# Side-chain substitutions in a minibinder against holo-[acyl-carrier-protein] synthase

The target was bacterial holo-[acyl-carrier-protein] synthase.

Target sequence: MRVIGIGTDIVAVHRIEASLTRHGEGFARRILHPDEWDGFRDSPAPAAFLAKRFAAKEAAAKALGVGIGARMSLQDACVDHDPHGRPLLRLEGRGQETAQALGVKETQISLSDERDYALAFVVMSG

Starting binder sequence: GGIDIDIDFSEVFSDDSGNDKEQLRQIKKQLEELEKKLDKLEKAAIKKGRKRLARWARQTKKMVRNQIRLIEDEINQ

Co-folded model of the target and the binder:
């Protein structure tokens, strides 16, 4: 198993909060996988929740060597959690196809729990 | 109050060269640069009393170091 790609991203929570205030739930819908919506709606800190998802997905796109677009959309990725609460990154659709074409067999993610910033680090291996 | 994060974490890319050791050395170099950025972030977070951010930076440095070791092993096989 070897590294195929890595990605990092940092997102200021206040930028996400401003966009959410200006554009409403439509902004969140552009970022979130359908499976993430209930977590967003139930979150006591929706801007921080959304910032973490955005940072994770930007980091994933960078790890694949693509921008967000035709080869991977933000909704192609879902942040799940294991039974211990550790984040997991799941790719579907075009993002999954891109990862498979590159030989990716495993994705690892580190995702911050920080008030002012969301930071993500993604390693894709195969 | 918060930490001013001017550290640019955006310098990473995918490398699709599975057998090219030069490409692996390039990824390793980027991971080493990331490790330095994470060290600066950890120190800044400690100074500002941001324990969760410091813990994240430290844990992520461990993950980065592990990837560097795996790449070194592959290059030197």
């Amino acid at each position: 198993m070897r590294v195929i790609g890595i990605g990092t991203d940092i997102v200021a929570v206040h930028r996400i909060e401003a966009s959410l205030t200006r554009h409403g739930e439509g902004f969140a819908r552009r970022i979130l996988h359908p499976d993430e919506w209930d977590g967003f709606r139930d979150s006591p800190a929706p801007a921080a929740f959304l910032a973490k998802r955005f940072a994770a997905k930007e980091a994933a796109a960078k790890a694949l060597g693509v921008g967000i677009g035709a080869r991977m959309s933000l909704q192609d990725a879902c942040v799940d959690h294991d039974p211990h609460g550790r984040p997991l990154l799941r790719l579907e659709g075009r993002g999954q196809e891109t990862a498979q074409a590159l030989g990716v067999k495993e994705t690892q993610i580190s995702l911050s729990d920080e008030r002012d910033y969301a930071l993500a680090f993604v390693v894709m291996s195969g | 109050g918060g930490i001013d994060i001017d550290i640019d974490f955006s310098e990473v890319f995918s490398d699709d060269s599975g057998n090219d050791k030069e490409q692996l050395r390039q990824i390793k170099k980027q991971l080493e640069e990331l490790e330095k950025k994470l060290d600066k972030l950890e120190k800044a977070a400690i100074k500002k009393g941001r324990k969760r951010l410091a813990r994240w930076a430290r844990q992520t440095k461990k993950m980065v170091r592990n990837q560097i070791r795996l790449i070194e092993d592959e290059i030197n096989q």

All structures and changes in binding described here were predicted by computation, and none was measured.

## Round 1: Gly2→His and Arg50→Gln

When the binder carried Gly2→His and Arg50→Gln, its predicted affinity fell. In the parent sequence, Gly2 had grazed target Arg115 and Asp116, while loop residue Arg50 had formed salt bridges with target Glu114 and Asp116. Neutral glutamine could not preserve that charge pairing, a possible cause, but the variant had no reliable pose and neither substitution was isolated. Both were discarded.

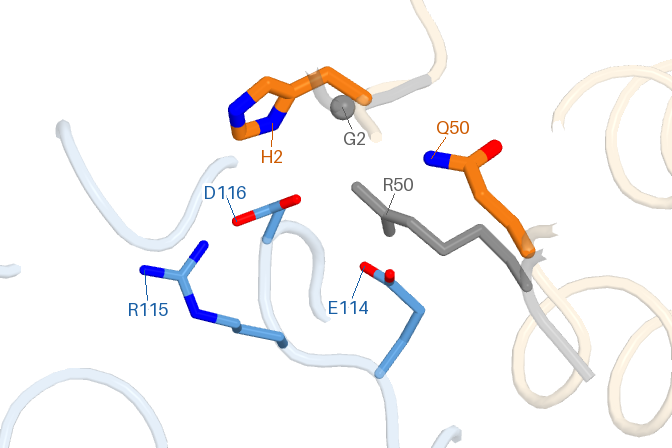
Arg50→Gln and Gly2→His, with old side chains in gray, new ones in orange, and target Glu114, Arg115 and Asp116 in blue. Dashes in these pictures mark polar contacts in a single prediction; a bond that most other predictions lack is treated as absent in the text.

## Round 2: Val64→Ala

Swapping in Val64→Ala gave a stronger predicted binder, which became the parent sequence. Valine in helix 2 had packed against target Phe121, whereas alanine only brushed it. A smaller side chain may have let the helix settle more comfortably over the aromatic ring.

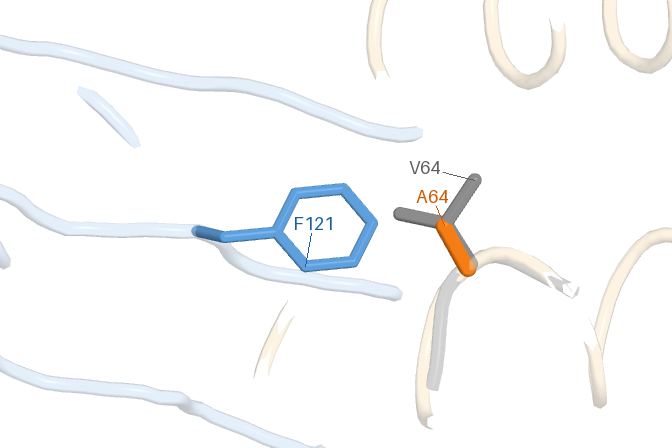
Val64→Ala beside target Phe121.

## Round 3: Ser10→Thr and Leu34→Lys

Ser10→Thr with Leu34→Lys yielded a binder predicted to grip less firmly than the parent sequence, and the pair was dropped. Strand position 10 lost a marginal contact with target Thr8. In helix 1, Leu34 had rested on target Thr8 and Phe121, but lysine lay against Ile6 and Thr8. Placing a charge on this largely nonpolar surface may have outweighed the new packing made by binder Ile5 and Phe9.

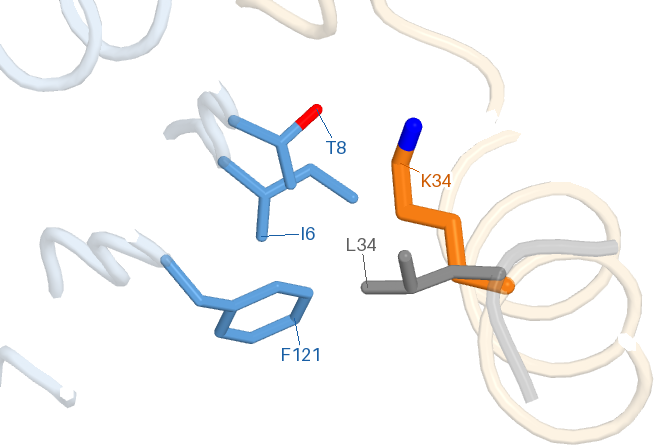
Leu34→Lys with target Ile6, Thr8 and Phe121.

## Round 4: Asp15→Trp and Arg50→His

With Asp15→Trp and Arg50→His, computed affinity held about steady, and neither was retained. Loop position 15 traded a faint contact with target Ile4 for packing against target Gly65. His50 lost both salt bridges and only skimmed target Glu114. Either the tryptophan offset a loss, or histidine was tolerable without the bridges.

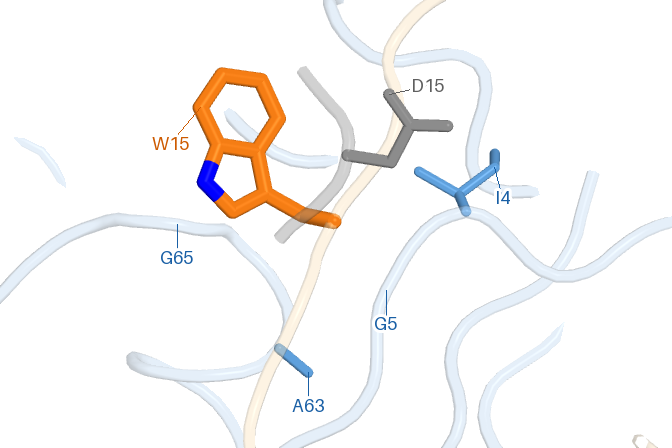
Asp15→Trp with target Ile4, Gly5, Ala63 and Gly65.

## Round 5: Ser14→Asp and Gln67→Glu

Introducing Ser14→Asp and Gln67→Glu left a weaker predicted binder, so the parent sequence stood. Loop position 14 lost its packing against target Leu64. Glu67 in helix 2 kept its contacts with target Val3 and Val123 and added a hydrogen bond to target Gln108, while binder Val12 and Trp56 lost packing. Carboxylates beside hydrophobic residues probably cost more than that bond returned.

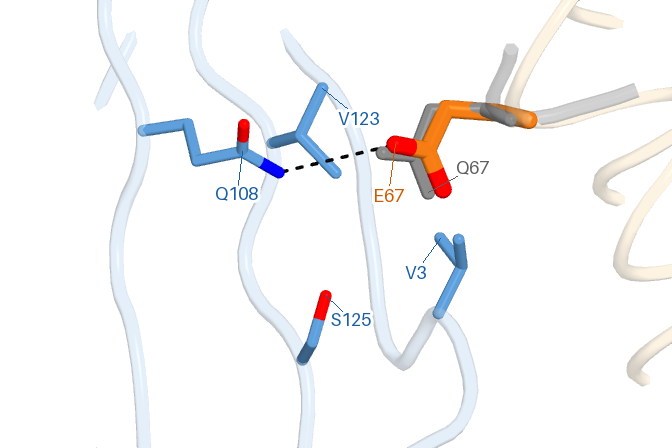
Gln67→Glu with target Val3, Gln108, Val123 and Ser125.

## Round 6: Asn19→Tyr and Arg52→Tyr

Asn19→Tyr and Arg52→Tyr produced a looser modelled grip and were set aside. Loop residue Asn19 had made no lasting contact, whereas Arg52 in helix 2 had lain against target Asp113. Removing a positive charge beside that acid was a plausible cause, although the variant could not be placed with confidence.

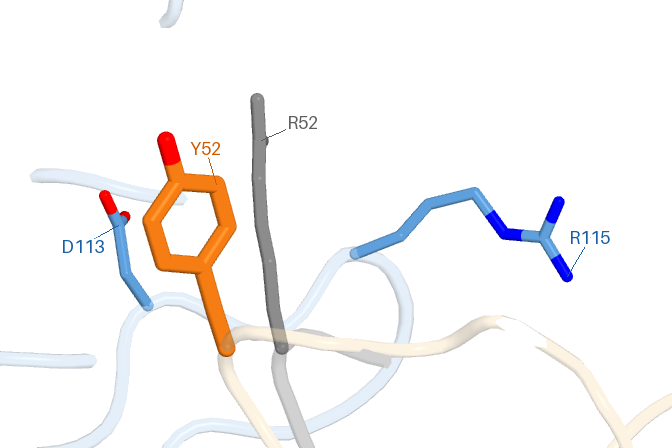
Arg52→Tyr with target Asp113 and Arg115.

## Round 7: Met63→Trp

When the binder carried Met63→Trp, its predicted affinity fell sharply, and the substitution was rejected. Met63 in helix 2 had nestled among target Gln108, Ile109, Phe121 and Val123. No dependable pose emerged with tryptophan, suggesting that a site suited to flexible methionine could not accommodate a broad, rigid ring system.

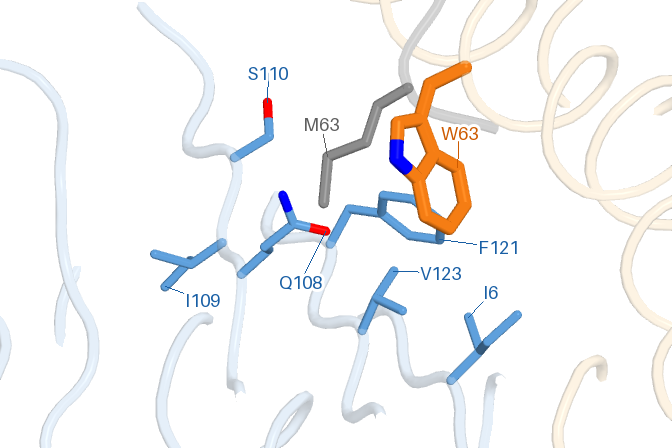
Met63→Trp with target Ile6, Gln108, Ile109, Ser110, Phe121 and Val123.

## Round 8: Ile5→Met

Swapping in Ile5→Met left predicted binding about equally good, and the parent sequence was kept. Isoleucine in this loop had packed against target Ile10 and Tyr117, while methionine found no stable partner. That packing apparently contributed little at this stage.

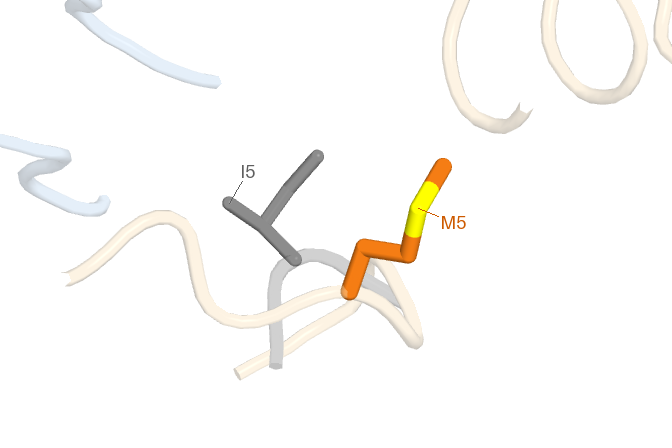
Ile5→Met, with the old binder superimposed on the new pose and no target residue near enough to draw.

## Round 9: Trp56→Leu

Trp56→Leu yielded a binder expected to grip far less firmly, and it was discarded. Trp56 in helix 2 had hydrogen-bonded to target Ser110 and covered target Leu111, Ser112, Leu119 and Ala120. Leucine offered neither the indole's broad face nor its hydrogen-bond donor, which probably explained why the variant lacked a convincing pose.

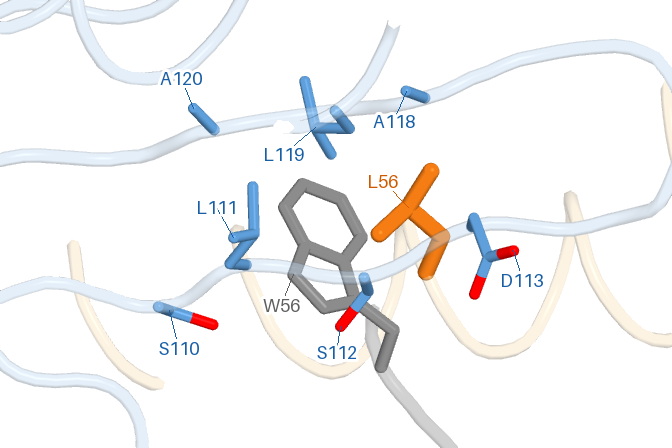
Trp56→Leu with target Ser110, Leu111, Ser112, Leu119 and Ala120 among the residues drawn.

## Round 10: Asn66→Arg

With Asn66→Arg, computed affinity rose, and the substitution was carried forward. Neither residue at this helix 2 position touched the target consistently. Binder Val12 gained packing against target Thr8, but the contacts offered no direct explanation.

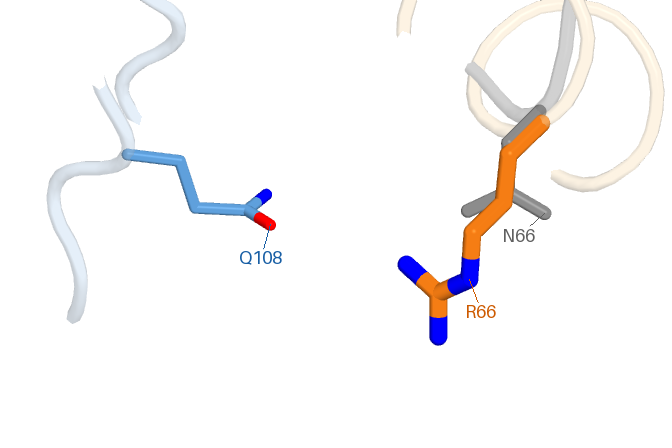
Asn66→Arg with target Gln108.

## Round 11: Phe13→Asp

Introducing Phe13→Asp made a stronger predicted binder and a new parent sequence. The loop phenylalanine had only grazed target Ile6, Gly7 and Lys62. Aspartate formed a salt bridge with target Lys62 and hydrogen bonds to the side chain and backbone of target Thr8. A small acid seemed to suit this polar spot better than a loosely held ring.

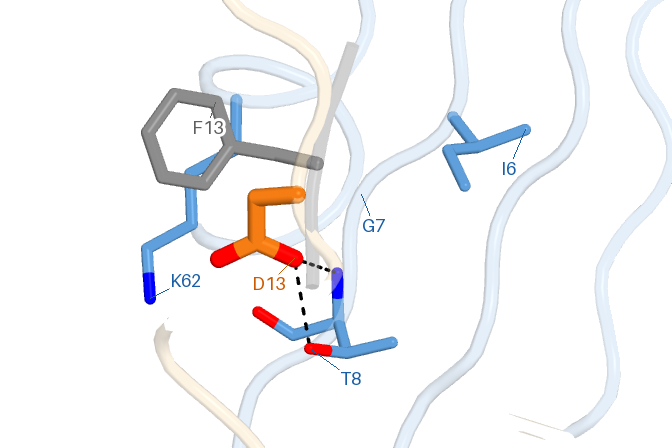
Phe13→Asp with target Ile6, Gly7, Thr8 and Lys62.

## Round 12: Ile5→Phe and Asp15→Pro

Ile5→Phe with Asp15→Pro gave a less firm modelled grip, and both were dropped. Phenylalanine lost the contacts Ile5 had made with target Ile10, Tyr117 and Leu119, while position 15 remained unengaged. Since methionine had shed position 5 contacts without penalty, aromatic bulk or a loop constrained by proline may have mattered more than lost packing.

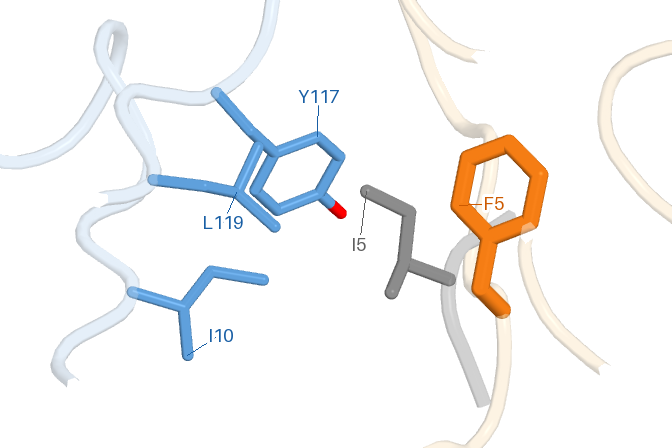
Ile5→Phe with target Ile10, Tyr117 and Leu119.

## Round 13: Ile5→Leu and Gln30→Glu

When the binder carried Ile5→Leu and Gln30→Glu, its predicted affinity was essentially unchanged, and the parent sequence stood. Leu5 reached target Ile10 and Tyr117 but not Leu119, and position 30 in helix 1 still brushed target Ile6. Binder Asp13 lost its hydrogen bonds and salt bridge, perhaps offset by a new bond from binder Ser14 to the backbone of target Ala63.

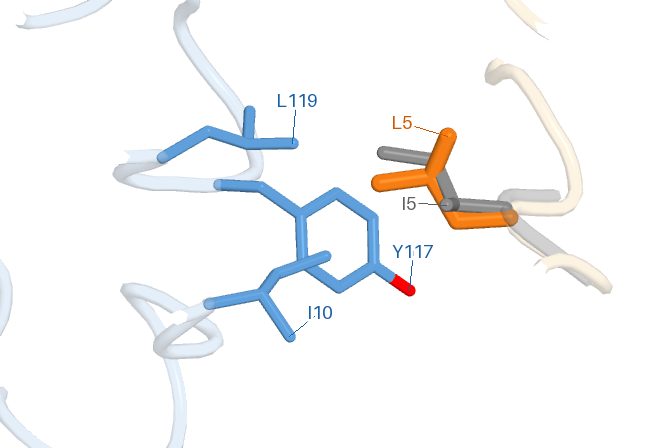
Ile5→Leu with target Ile10, Tyr117 and Leu119.

## Round 14: Ala64→Val

Swapping in Ala64→Val left a weaker predicted binder, so alanine stayed. Valine restored packing against target Phe121, while binder Val12 lost contact with target Thr8. This mirrored round 2 and supported the inference that extra bulk here hindered the fit elsewhere.

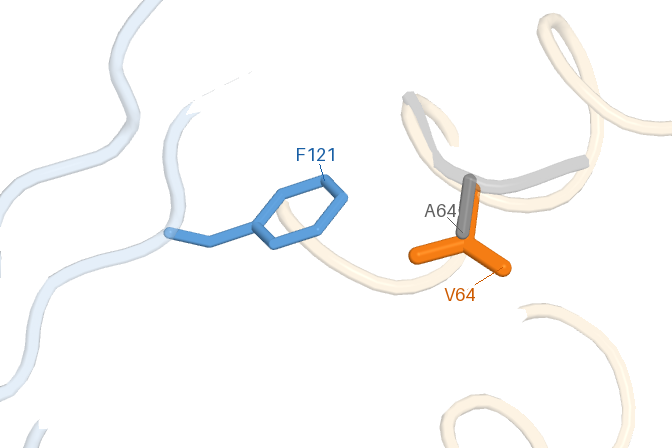
Ala64→Val beside target Phe121.

## Round 15: Arg50→Leu

Arg50→Leu yielded a binder predicted to hold the target far less firmly, and it was rejected. The salt bridges to target Glu114 and Asp116 vanished, the binder shifted, and its Glu74 lost a salt bridge to target Arg2. Because histidine had been tolerated alongside Asp15→Trp, the penalty may have reflected a nonpolar residue facing an acidic loop as well as the missing bridges.

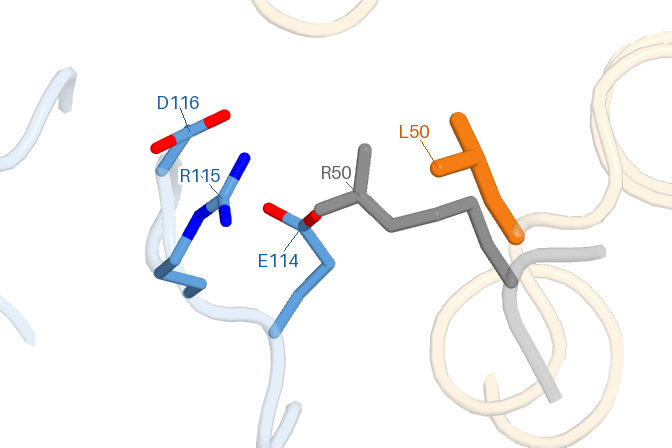
Arg50→Leu with target Glu114, Arg115 and Asp116.

## Round 16: Ile5→Leu and Glu32→Lys

With Ile5→Leu and Glu32→Lys, computed affinity rose, and both entered the parent sequence. Leu5 retained only target Ile10, position 32 in helix 1 made no stable contact before or after, and binder Phe9 lost a backbone hydrogen bond to target Thr8. These contacts did not explain the gain. Round 13 hinted that the charge reversal was responsible, but it was never tested alone.

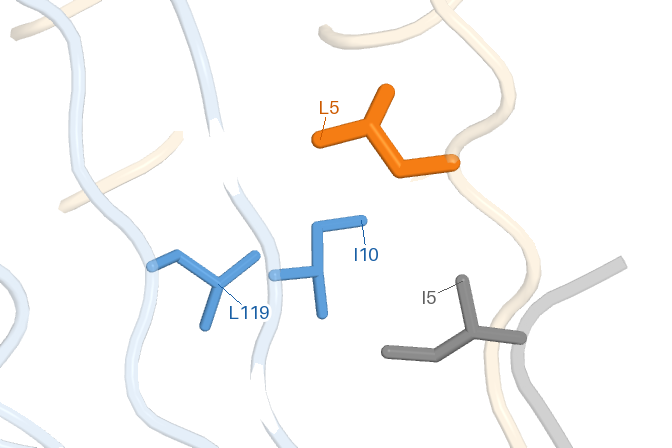
Ile5→Leu with target Ile10 and Leu119, the old binder superimposed on the new pose.

## Round 17: Glu11→Val and Asp13→Phe

Introducing Glu11→Val and Asp13→Phe gave a stronger predicted binder, and both were kept. Strand residue Glu11 had rested on target Gly65, and Asp13 by then had no persistent contact. Val11 packed against target Ile6 and Phe13 against target Arg2 and Ile4, with backbone-to-backbone hydrogen bonds to Ile6 and Ile4, respectively. Binder Ile7 and Asp8 also gained contacts, although Leu31 and Met63 lost some packing. Valine's preference for extended structure may have encouraged strand pairing and given phenylalanine a new setting, but neither substitution could be credited alone.

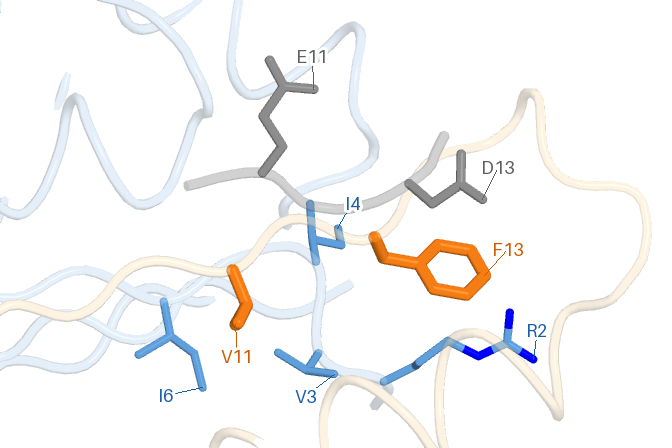
Asp13→Phe and Glu11→Val with target Arg2, Val3, Ile4 and Ile6, the old binder superimposed on the new pose.

## The resulting design and the target's preferences

The best design came from round 17 and was predicted to bind far better than the start, with a confidently modelled interface. It carried Ile5→Leu, Glu11→Val, Glu32→Lys, Val64→Ala and Asn66→Arg, position 13 having returned to phenylalanine.

Final binder sequence: GGIDLDIDFSVVFSDDSGNDKEQLRQIKKQLKELEKKLDKLEKAAIKKGRKRLARWARQTKKMARRQIRLIEDEINQ

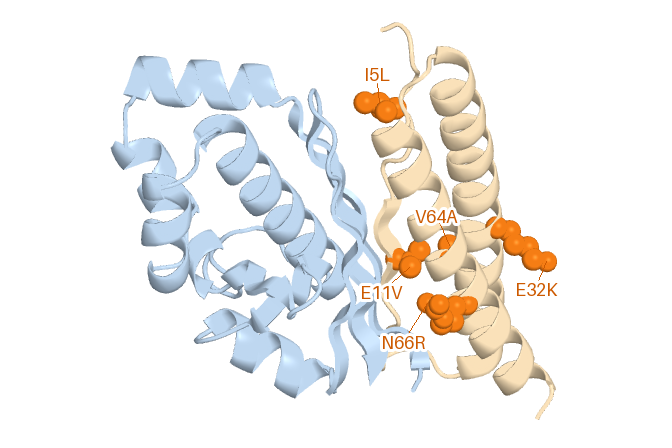
The final complex, with the target in pale blue, the binder in pale orange and side chains differing from the start as orange spheres.

The predictions favored a binder whose helix 2 fitted closely over the target's strands. Binder Trp56 supplied a broad aromatic face and hydrogen bonding around target Ser110 and Leu119, while flexible Met63 and small Ala64 suited the surface at target Phe121. From helix 1, the aliphatic Ile27, Leu31 and Leu34 covered target Val3, Ile6 and Phe121.

Around this core, the favored design offered complementary charges: binder Arg50 and Arg52 met the target's acidic loop at Asp113, Glu114 and Asp116, binder Asp20 and Glu74 met target Arg2, and binder Asp8 met target Lys62. Its hydrophobic Phe9, Val11 and Phe13 paired through their backbones with target Thr8, Ile6 and Ile4. Binder position 5 tolerated isoleucine, leucine or methionine, and Lys32 and Arg66 accompanied predicted gains without steady contacts.

The predictions argued most clearly against leucine at binder positions 50 and 56, tryptophan at 63 and, less severely, valine at 64. Paired substitutions also cautioned, with less certainty, against charges at binder positions 14, 34 and 67, where the target presented nonpolar side chains.